Changing a minibinder for a DUF4251 domain-containing protein

The target, a DUF4251 domain-containing protein from Winogradskyella: MKKYLFILTLLFGFTATSLSCAQSKTTQKEKFQSTYNEMKALVQSKDYKFVGDFVYNNKKREKLDSATNNIAVNQSEVSGFASALYAKDEVINVNGKITNYNVNFDDDAQEIAIEFTVDDIKVYIDIKPNGNAFLAIKSSVNNITQVGKVQSR

The starting binder, 78 residues long: DDDDDFFDDEDIKKQQIIAEFYLFLDKLEEYLKKSGGGDDAEEIIELLEDFFNDLVDNDGFDLLESFLDSDWFMEFLA

Predicted starting complex, target first:
């Protein structure tokens, strides 16, 4: 544990050096406002897709083919699939009519939380101020977590 | 192949912390390769991954979250 505290201290030193040369009068909120506004408008249109970059658990991760691993939302319909870690037996198709669609826009934190149900599958998509998006799928068969982006269809 | 019973609604937030760390490793590797430190990058990434796994095993998510939620970190991951 002690050596890891030294590594963490070196990481903070690296981060401080990387930012100290940037002269910026902007706050974090100002820096991410354009990204947040873009994401908010996209999500409000109900015409967007989550594109998965990698699937993960607490031990491992696996890179995804972002061209194929996506879940597209269009109004009351969703289509696509999400690959599980080691996708051999754990692909979840996400197709059908959306129910229980809820979105929270936190303008102060610049975060968007999307949740909905399709059949017995519950889907969560969280968008952070920097535009990174996090997918969680809960089903009776398998649960999947992925990282990626929300973009226009 | 280990147990994949990581599902609990409370665990979704912890899974996002894990994902942010993996994003950090990817970005750091890119940065180090651009800086000409490619050989050292693998060793640094390994040490950080070991550090992360040890924190996760010891329920160190508060420390991880504090590091990962910083303004700098959010910019670095952008």
């Amino acid at each position: 544990m002690k050596k890891y505290l030294f590594i963490l201290t070196l990481l903070f030193g690296f981060t401080a050096t990387s930012l100290s040369c940037a002269q910026s009068k902007t706050t974090q909120k100002e820096k991410f406002q354009s990204t947040y506004n873009e994401m908010k408008a996209l999500v409000q249109s109900k015409d967007y897709k989550f594109v998965g970059d990698f699937v993960y658990n607490n031990k491992k991760r696996e890179k995804l083919d972002s061209a194929t691993n996506n879940i597209a939302v269009n109004q009351s319909e969703v289509s696509g699939f999400a690959s599980a870690l080691y996708a051999k037996d754990e692909v979840i198709n996400v197709n059908g009519k959306i129910t229980n669609y809820n979105v929270n826009f936190d303008d102060d934190a610049q975060e968007i939380a999307i949740e909905f149900t399709v059949d017995d599958i519950k889907v969560y998509i969280d968008i952070k101020p920097n535009g990174n998006a996090f997918l969680a799928i809960k089903s009776s068969v398998n649960n999947i977590t992925q990282v990626g982006k929300v973009q226009s269809r | 192949d280990d147990d994949d019973d990581f599902f609990d609604d409370e665990d979704i937030k912890k899974q996002q912390i894990i994902a942010e760390f993996y994003l950090f490793l990817d970005k750091l590797e890119e940065y180090l390769k651009k800086s000409g430190g490619g050989d050292d990058a693998e060793e640094i990434i390994e040490l950080l991954e070991d550090f992360f796994n040890d924190l996760v095993d010891n329920d160190g998510f508060d420390l991880l979250e504090s590091f990962l939620d910083s303004d700098w970190f959010m910019e670095f991951l952008a």

The binder's helix 1 lies across the target's strands, meeting Phe54, Tyr56, Tyr124 and Phe134 beside a basic stretch from Lys59 to Arg61. Its opening loop reaches target Lys138, and helix 4 meets target Lys31, Phe32 and Asn130. Several binder side chains also touch the target's hydrophobic N-terminal segment.

Every structure and every effect on binding described here comes from computation rather than experiment. Each candidate carries changes to the template, the best binder so far, and is compared with it.

For predicted binding, D54W with W72L is inconsequential. Position 54, in helix 2, leaves target Tyr4. In helix 4, the smaller leucine keeps only Ser18 of the target patch that tryptophan covered, which suggests the patch contributes little. The template stays.

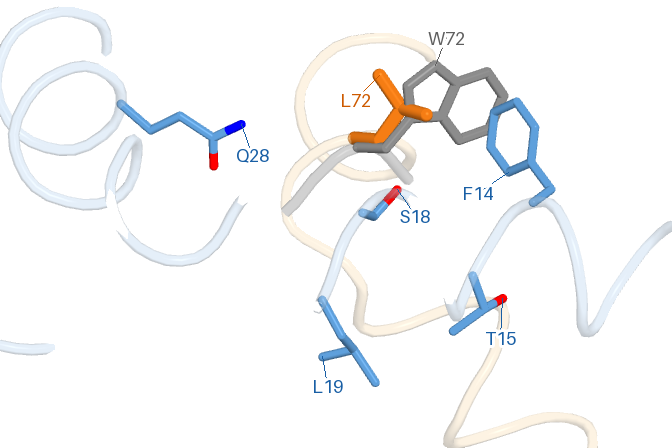
W72L near target Phe14, Thr15, Ser18 and Leu19, with the old side chain gray, the new one orange and target residues blue. Only one of the repeated predictions is pictured each time, with dashes for its possible hydrogen bonds; the text follows the consensus of the predictions, so the two can differ.

The D71S and W72F form is predicted to perform on a par with the template. Both changes shorten helix 4 side chains: serine only grazes target Gln28, and phenylalanine retains just target Phe14. Neither is kept.

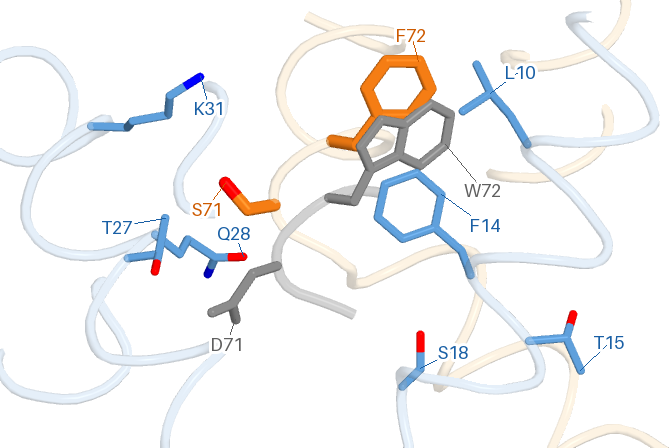
W72F and D71S with target Phe14, Ser18 and Gln28.

The variant with F7G, Y22F, L63E and M74Q keeps the template's modelled strength. Glycine gives up the opening loop's packing around target Lys138, and glutamate in helix 3 leaves target Leu8. Binder Phe22 loses a hydrogen bond with the hydroxyl but keeps its ring against target Phe54 and Tyr56, while binder Gln74 adds a hydrogen bond to target Asn130. Gains and losses may cancel; the template stands.

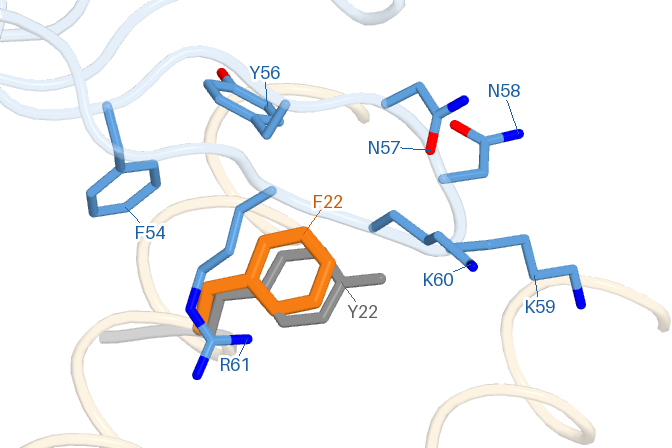
Y22F among target Phe54, Tyr56 and Lys59 to Arg61.

Introducing D2N and F67M leaves predicted affinity unchanged. Loop position 2 has no stable partner either way, and methionine in helix 3 trades target Leu11 for Leu8 and Phe12, one oily contact for another. Both are dropped.

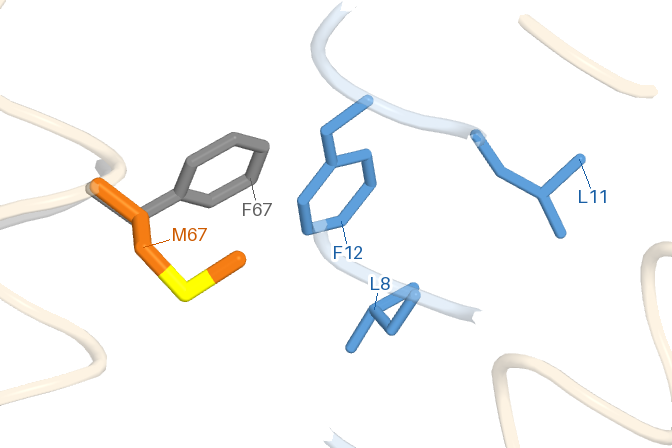
F67M beside target Leu8, Leu11 and Phe12.

The outcome of D8E, A19I, F24M and E75D is no real shift in computed binding. In helix 1, Ile19 extends to target Val147, but Met24 leaves target Leu11 and Ile18 slips off target Tyr56. The binder's Glu8 brushes target Lys138, and its Asp75 preserves the salt bridge to target Lys31. None is retained.

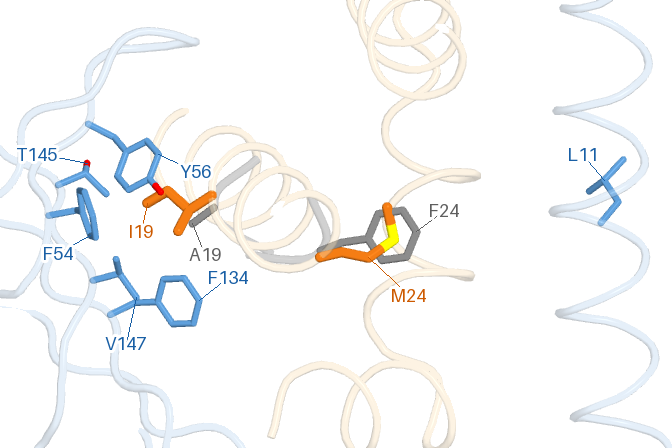
A19I and F24M with target Leu11, Tyr56, Phe134 and Val147.

With F7T and L77H, predicted binding deteriorates. In the template, Phe7 rests on the target around Lys138, and Leu77 makes a backbone hydrogen bond to target Asn132. The candidate cannot be placed reliably, so contacts offer no explanation, and it is discarded. Since an earlier candidate tolerated glycine at 7, suspicion leans toward the histidine.

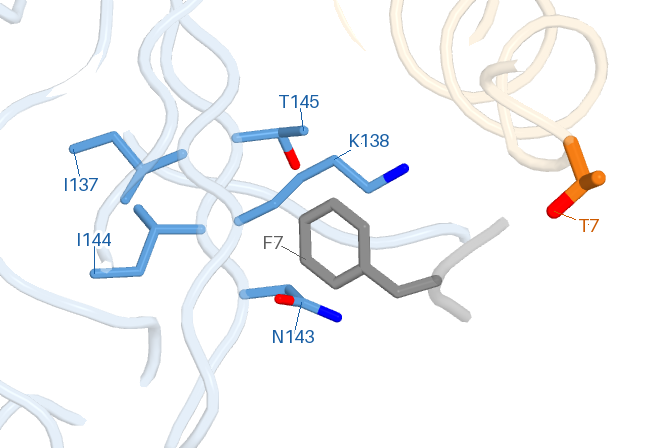
F7T, laid onto the template's pose, near target Ile137, Lys138 and Asn143.

For binding to the target, I12L with N53Q is predicted to be beneficial. Leucine in helix 1 packs against target Tyr124 as isoleucine did. In helix 2, asparagine only grazed target Asn58, whereas the longer glutamine lies against Lys59. Binder Tyr22 also gains a hydrogen bond to the backbone of target Asn57. Added reach may help, though the changes cannot be separated. This candidate becomes the template.

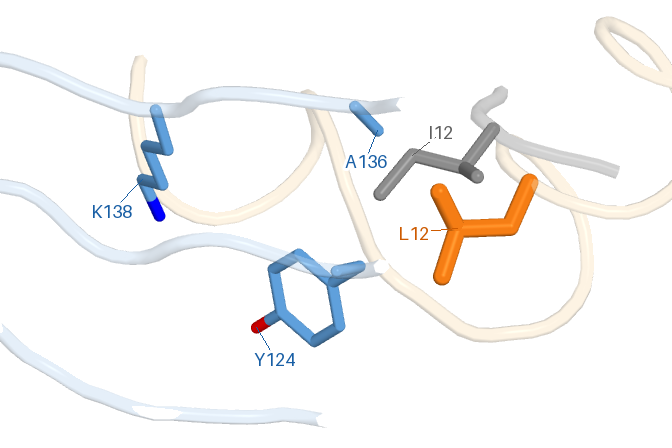
I12L with target Tyr124, Ala136 and Lys138.

The form bearing A19G, Y22F, E75N and L77T performs better than the template in the model. Glycine gives up alanine's packing on target Tyr56 and Phe134, perhaps letting helix 1 settle closer. Binder Phe22 surrenders its hydrogen bonds but keeps the aromatic packing. In helix 4, Asn75 exchanges a salt bridge for hydrogen bonds to target Gln28 and Lys31, and Thr77 adds one to target Asn130 while holding Asn132. Small polar groups plausibly suit this amide-rich edge, but credit belongs to the set, which is carried forward.

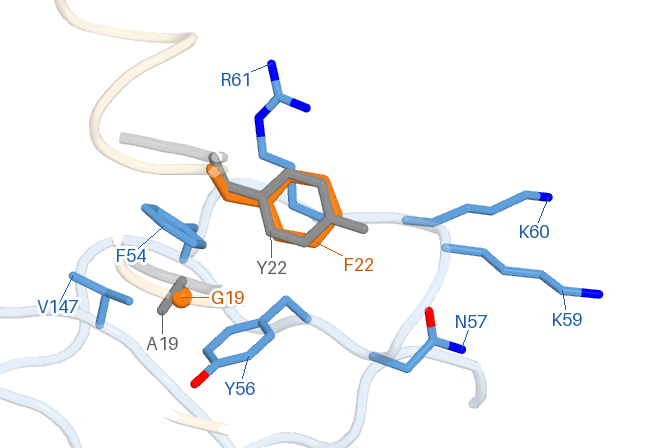
Y22F and A19G with target Phe54, Tyr56, Arg61 and Val147.

The K13M, L28I, E49D and F67M variant is expected to match the template's strength. Helix 1 positions 13 and 28 have no steady partners. The shorter aspartate in helix 2 loses the salt bridge to target Arg61, and methionine leaves target Leu11 and Thr15, apparently at little cost. The template is unchanged.

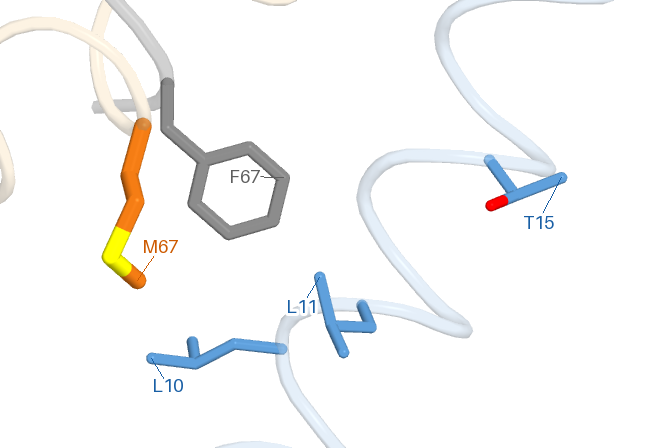
F67M near target Leu10, Leu11 and Thr15.

Introducing S35E and F73V increases predicted affinity. Neither position, in helices 1 and 4 respectively, holds the target before or after. Elsewhere, binder Asp69 gains a salt bridge to target Lys128, while binder Gln16 loses its hydrogen bond to that lysine and Trp72 leaves target Phe14. The benefit is presumably indirect, perhaps through repacking of the helices. Both changes enter the template.

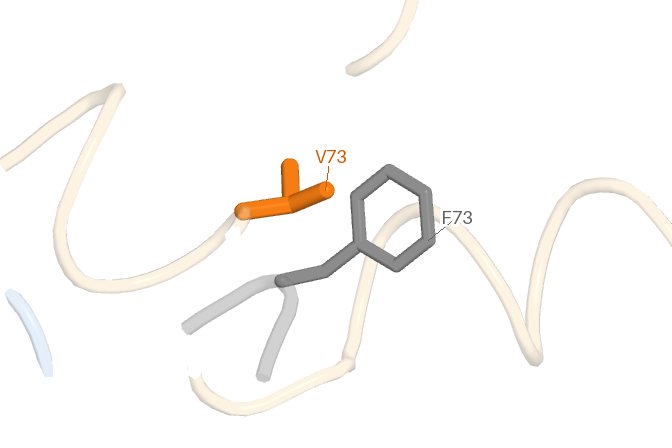
F73V, with no target residue close enough to draw.

G38D with D71P yields no real difference in modelled binding. Position 38 in helix 2 stays clear of the target. Proline packs against target Gln28, which aspartate only skimmed, but the pair brings no advantage and is set aside.

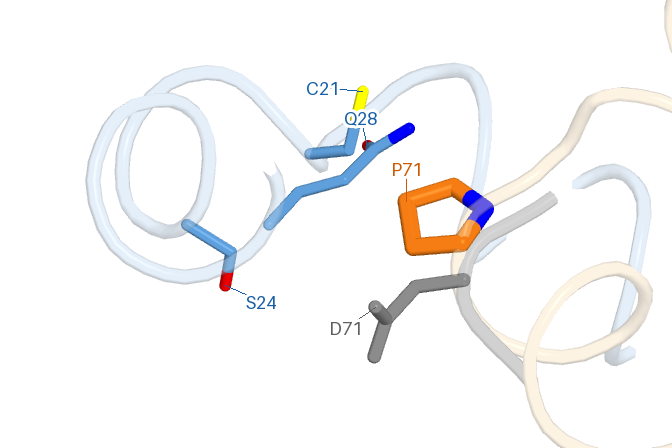
D71P beside target Cys21, Ser24 and Gln28.

With D40A and M74Q, computed binding holds steady. Position 40 in helix 2 makes no lasting contact. Glutamine loses methionine's packing on target Pro129 and Asn130, yet keeps Phe32 and the backbone hydrogen bond to Asn130, which needs no particular side chain. The template remains.

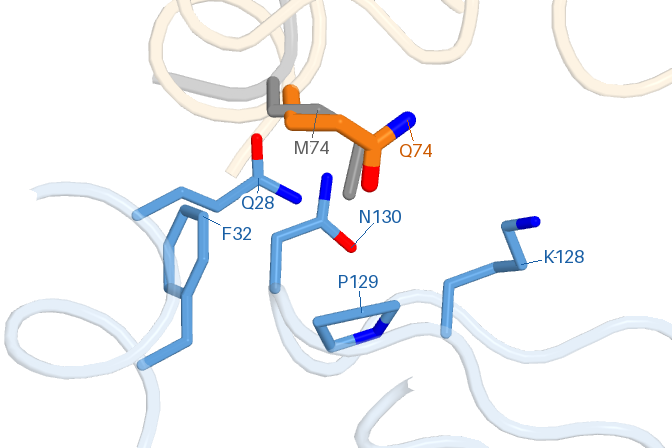
M74Q with target Phe32, Pro129 and Asn130.

Pairing Q16R with M74Q has no predicted consequence for binding. Arginine in helix 1 stays on target Phe134 but forfeits the hydrogen bond to Asp126 and puts positive charge near Lys128. Binder Gln74 now also meets target Gln28, and binder Leu23 reaches target Val147, possibly compensating. Neither change is adopted.

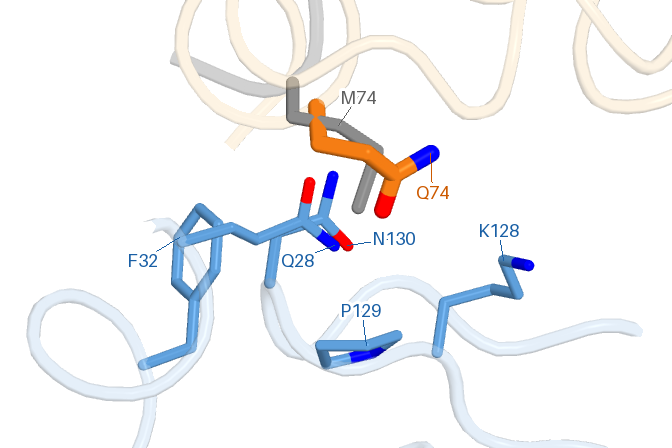
M74Q among target Gln28, Phe32 and Asn130.

The F6T, F22S, L23I and I44W form is predicted to perform worse than the template. Threonine in the opening loop leaves target Lys122. Serine abandons the ring's broad contact with target Phe54, Tyr56 and the basic stretch, Ile23 slides from target Phe54 to Val147, and binder Asp26 loses its salt bridge to target Arg61. Tryptophan in helix 2 finds target Lys3 and Phe6, without rescuing the result. The missing ring is the likeliest cause, though it is not isolated. The candidate is rejected.

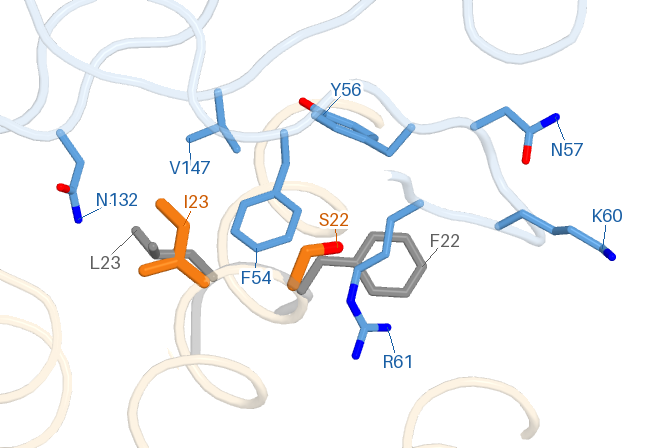
F22S and L23I with target Phe54, Tyr56, Arg61 and Val147.

The interaction made by the D40A and W72F variant retains its computed strength. Alanine again touches nothing, and phenylalanine reaches target Phe14 and Ser18, where this template's tryptophan has no firm hold. That patch again seems unimportant, and the template stays.

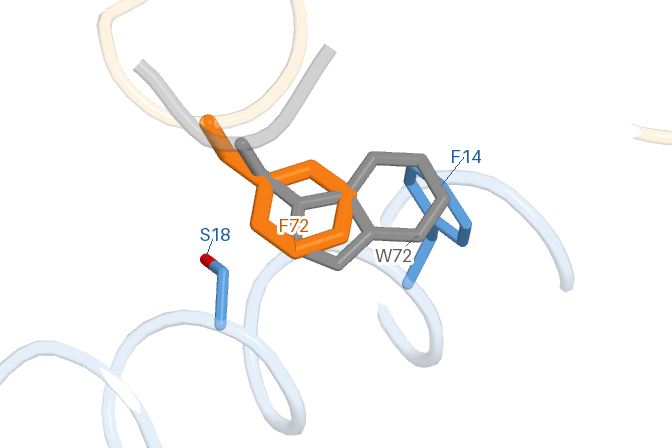
W72F against target Phe14 and Ser18.

Introducing D5E and F7G leaves expected affinity where it was. The opening loop loses the backbone hydrogen bond from position 5 to target Lys138, along with the ring's packing on target Tyr124, Ala136, Lys138 and Asn143. These contacts appear dispensable, but nothing is gained and neither change is kept.

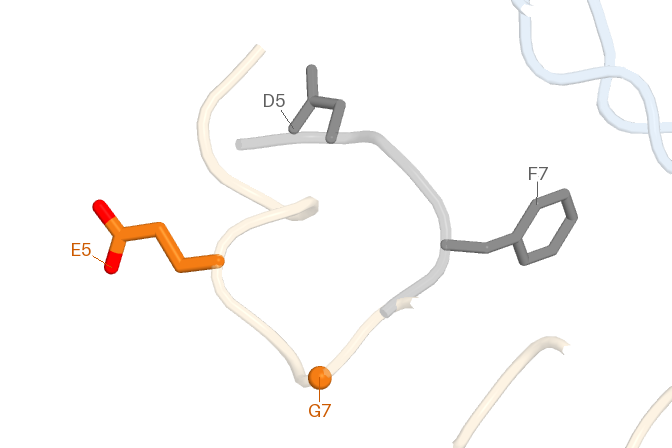
F7G and D5E, with the old binder laid onto the new pose and no target residue close enough to draw.

The predicted outcome of L25M and F51L is no real change in binding. Position 25 in helix 1 skims target Arg61 either way, and leucine in helix 2 just brushes target Ile7. These peripheral hydrophobic swaps are not carried forward.

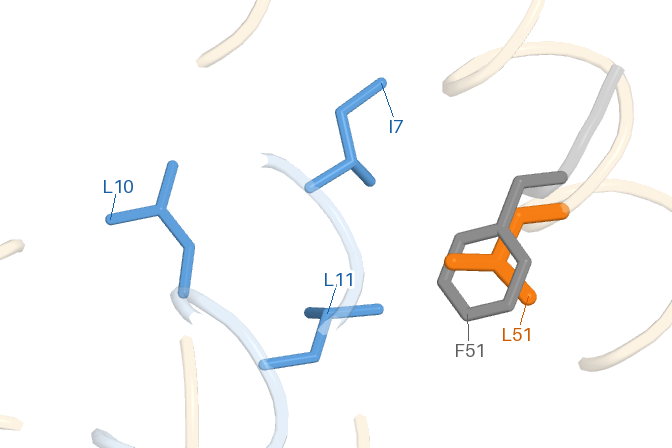
F51L near target Ile7, Leu10 and Leu11.

With F7V and I44Y, modelled binding stays level. Valine keeps target Tyr124 and Lys138 from the ring's wider footprint, and tyrosine in helix 2 finds no steady partner. Position 7 again tolerates a smaller residue; the template stands.

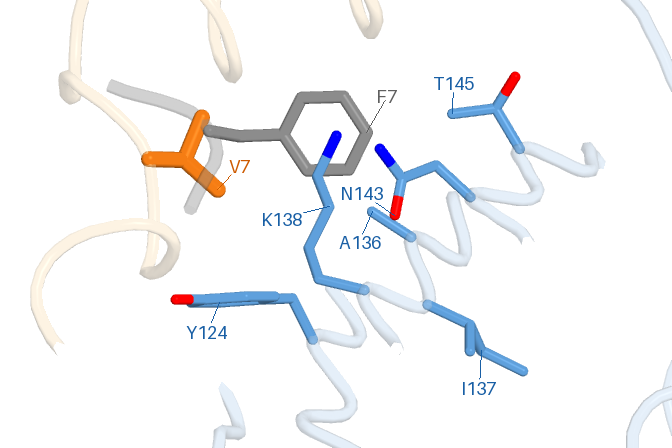
F7V with target Tyr124, Ala136, Lys138 and Asn143.

For predicted binding, Q15M with S70F makes little difference. Methionine in helix 1 exchanges a hydrogen bond to target Asn58 for packing on Tyr56 and Asn57, keeping the backbone bond to Tyr56. Phenylalanine at loop position 70 makes no stable contact, and target Lys128 switches from binder Asp69 to Gln16. Both changes are dropped.

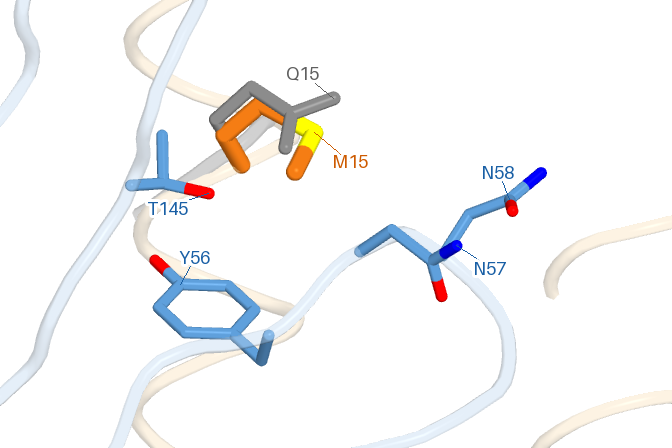
Q15M among target Tyr56, Asn57, Asn58 and Thr145.

The best design overall carries I12L, A19G, Y22F, S35E, N53Q, F73V, E75N and L77T. It is predicted to bind far better than the starting binder, with a confidently modelled interface.

Its sequence: DDDDDFFDDEDLKKQQIIGEFFLFLDKLEEYLKKEGGGDDAEEIIELLEDFFQDLVDNDGFDLLESFLDSDWVMNFTA

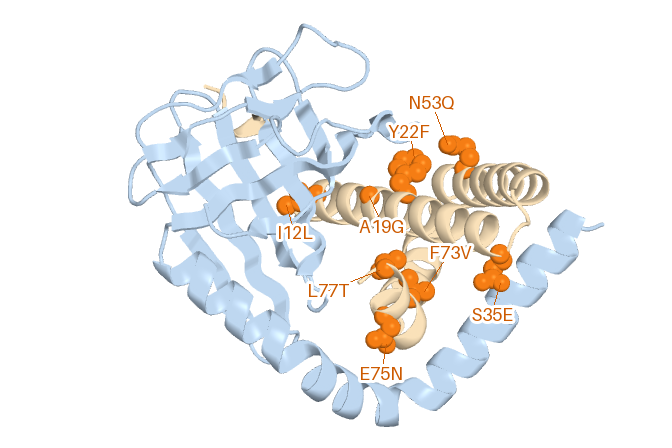
The final complex, with the target pale blue, the binder pale orange and side chains that differ from the start as orange spheres.

The predictions favor an interface centered on the binder's helix 1: an aromatic ring at 22 against target Phe54, Tyr56 and the basic stretch, with leucines at 12 and 23 on target Tyr124 and Phe54. Position 19 accepts several sizes, with glycine in the best design. Around this core, binder Asp26 and Glu49 pair with target Arg61, and binder Asp69 with target Lys128, though not every salt bridge seems essential. In helix 4, the favored design has small polar residues at 75 and 77 for target Lys31, Asn130 and Asn132, and valine at 73.

Binder positions 7, 72 and 74 allow some latitude, and extra packing on the target's N-terminal segment brings no evident reward. The combinations to avoid are those that strip the ring from 22 while altering its neighbor Leu23, or pair histidine at 77 with threonine at 7.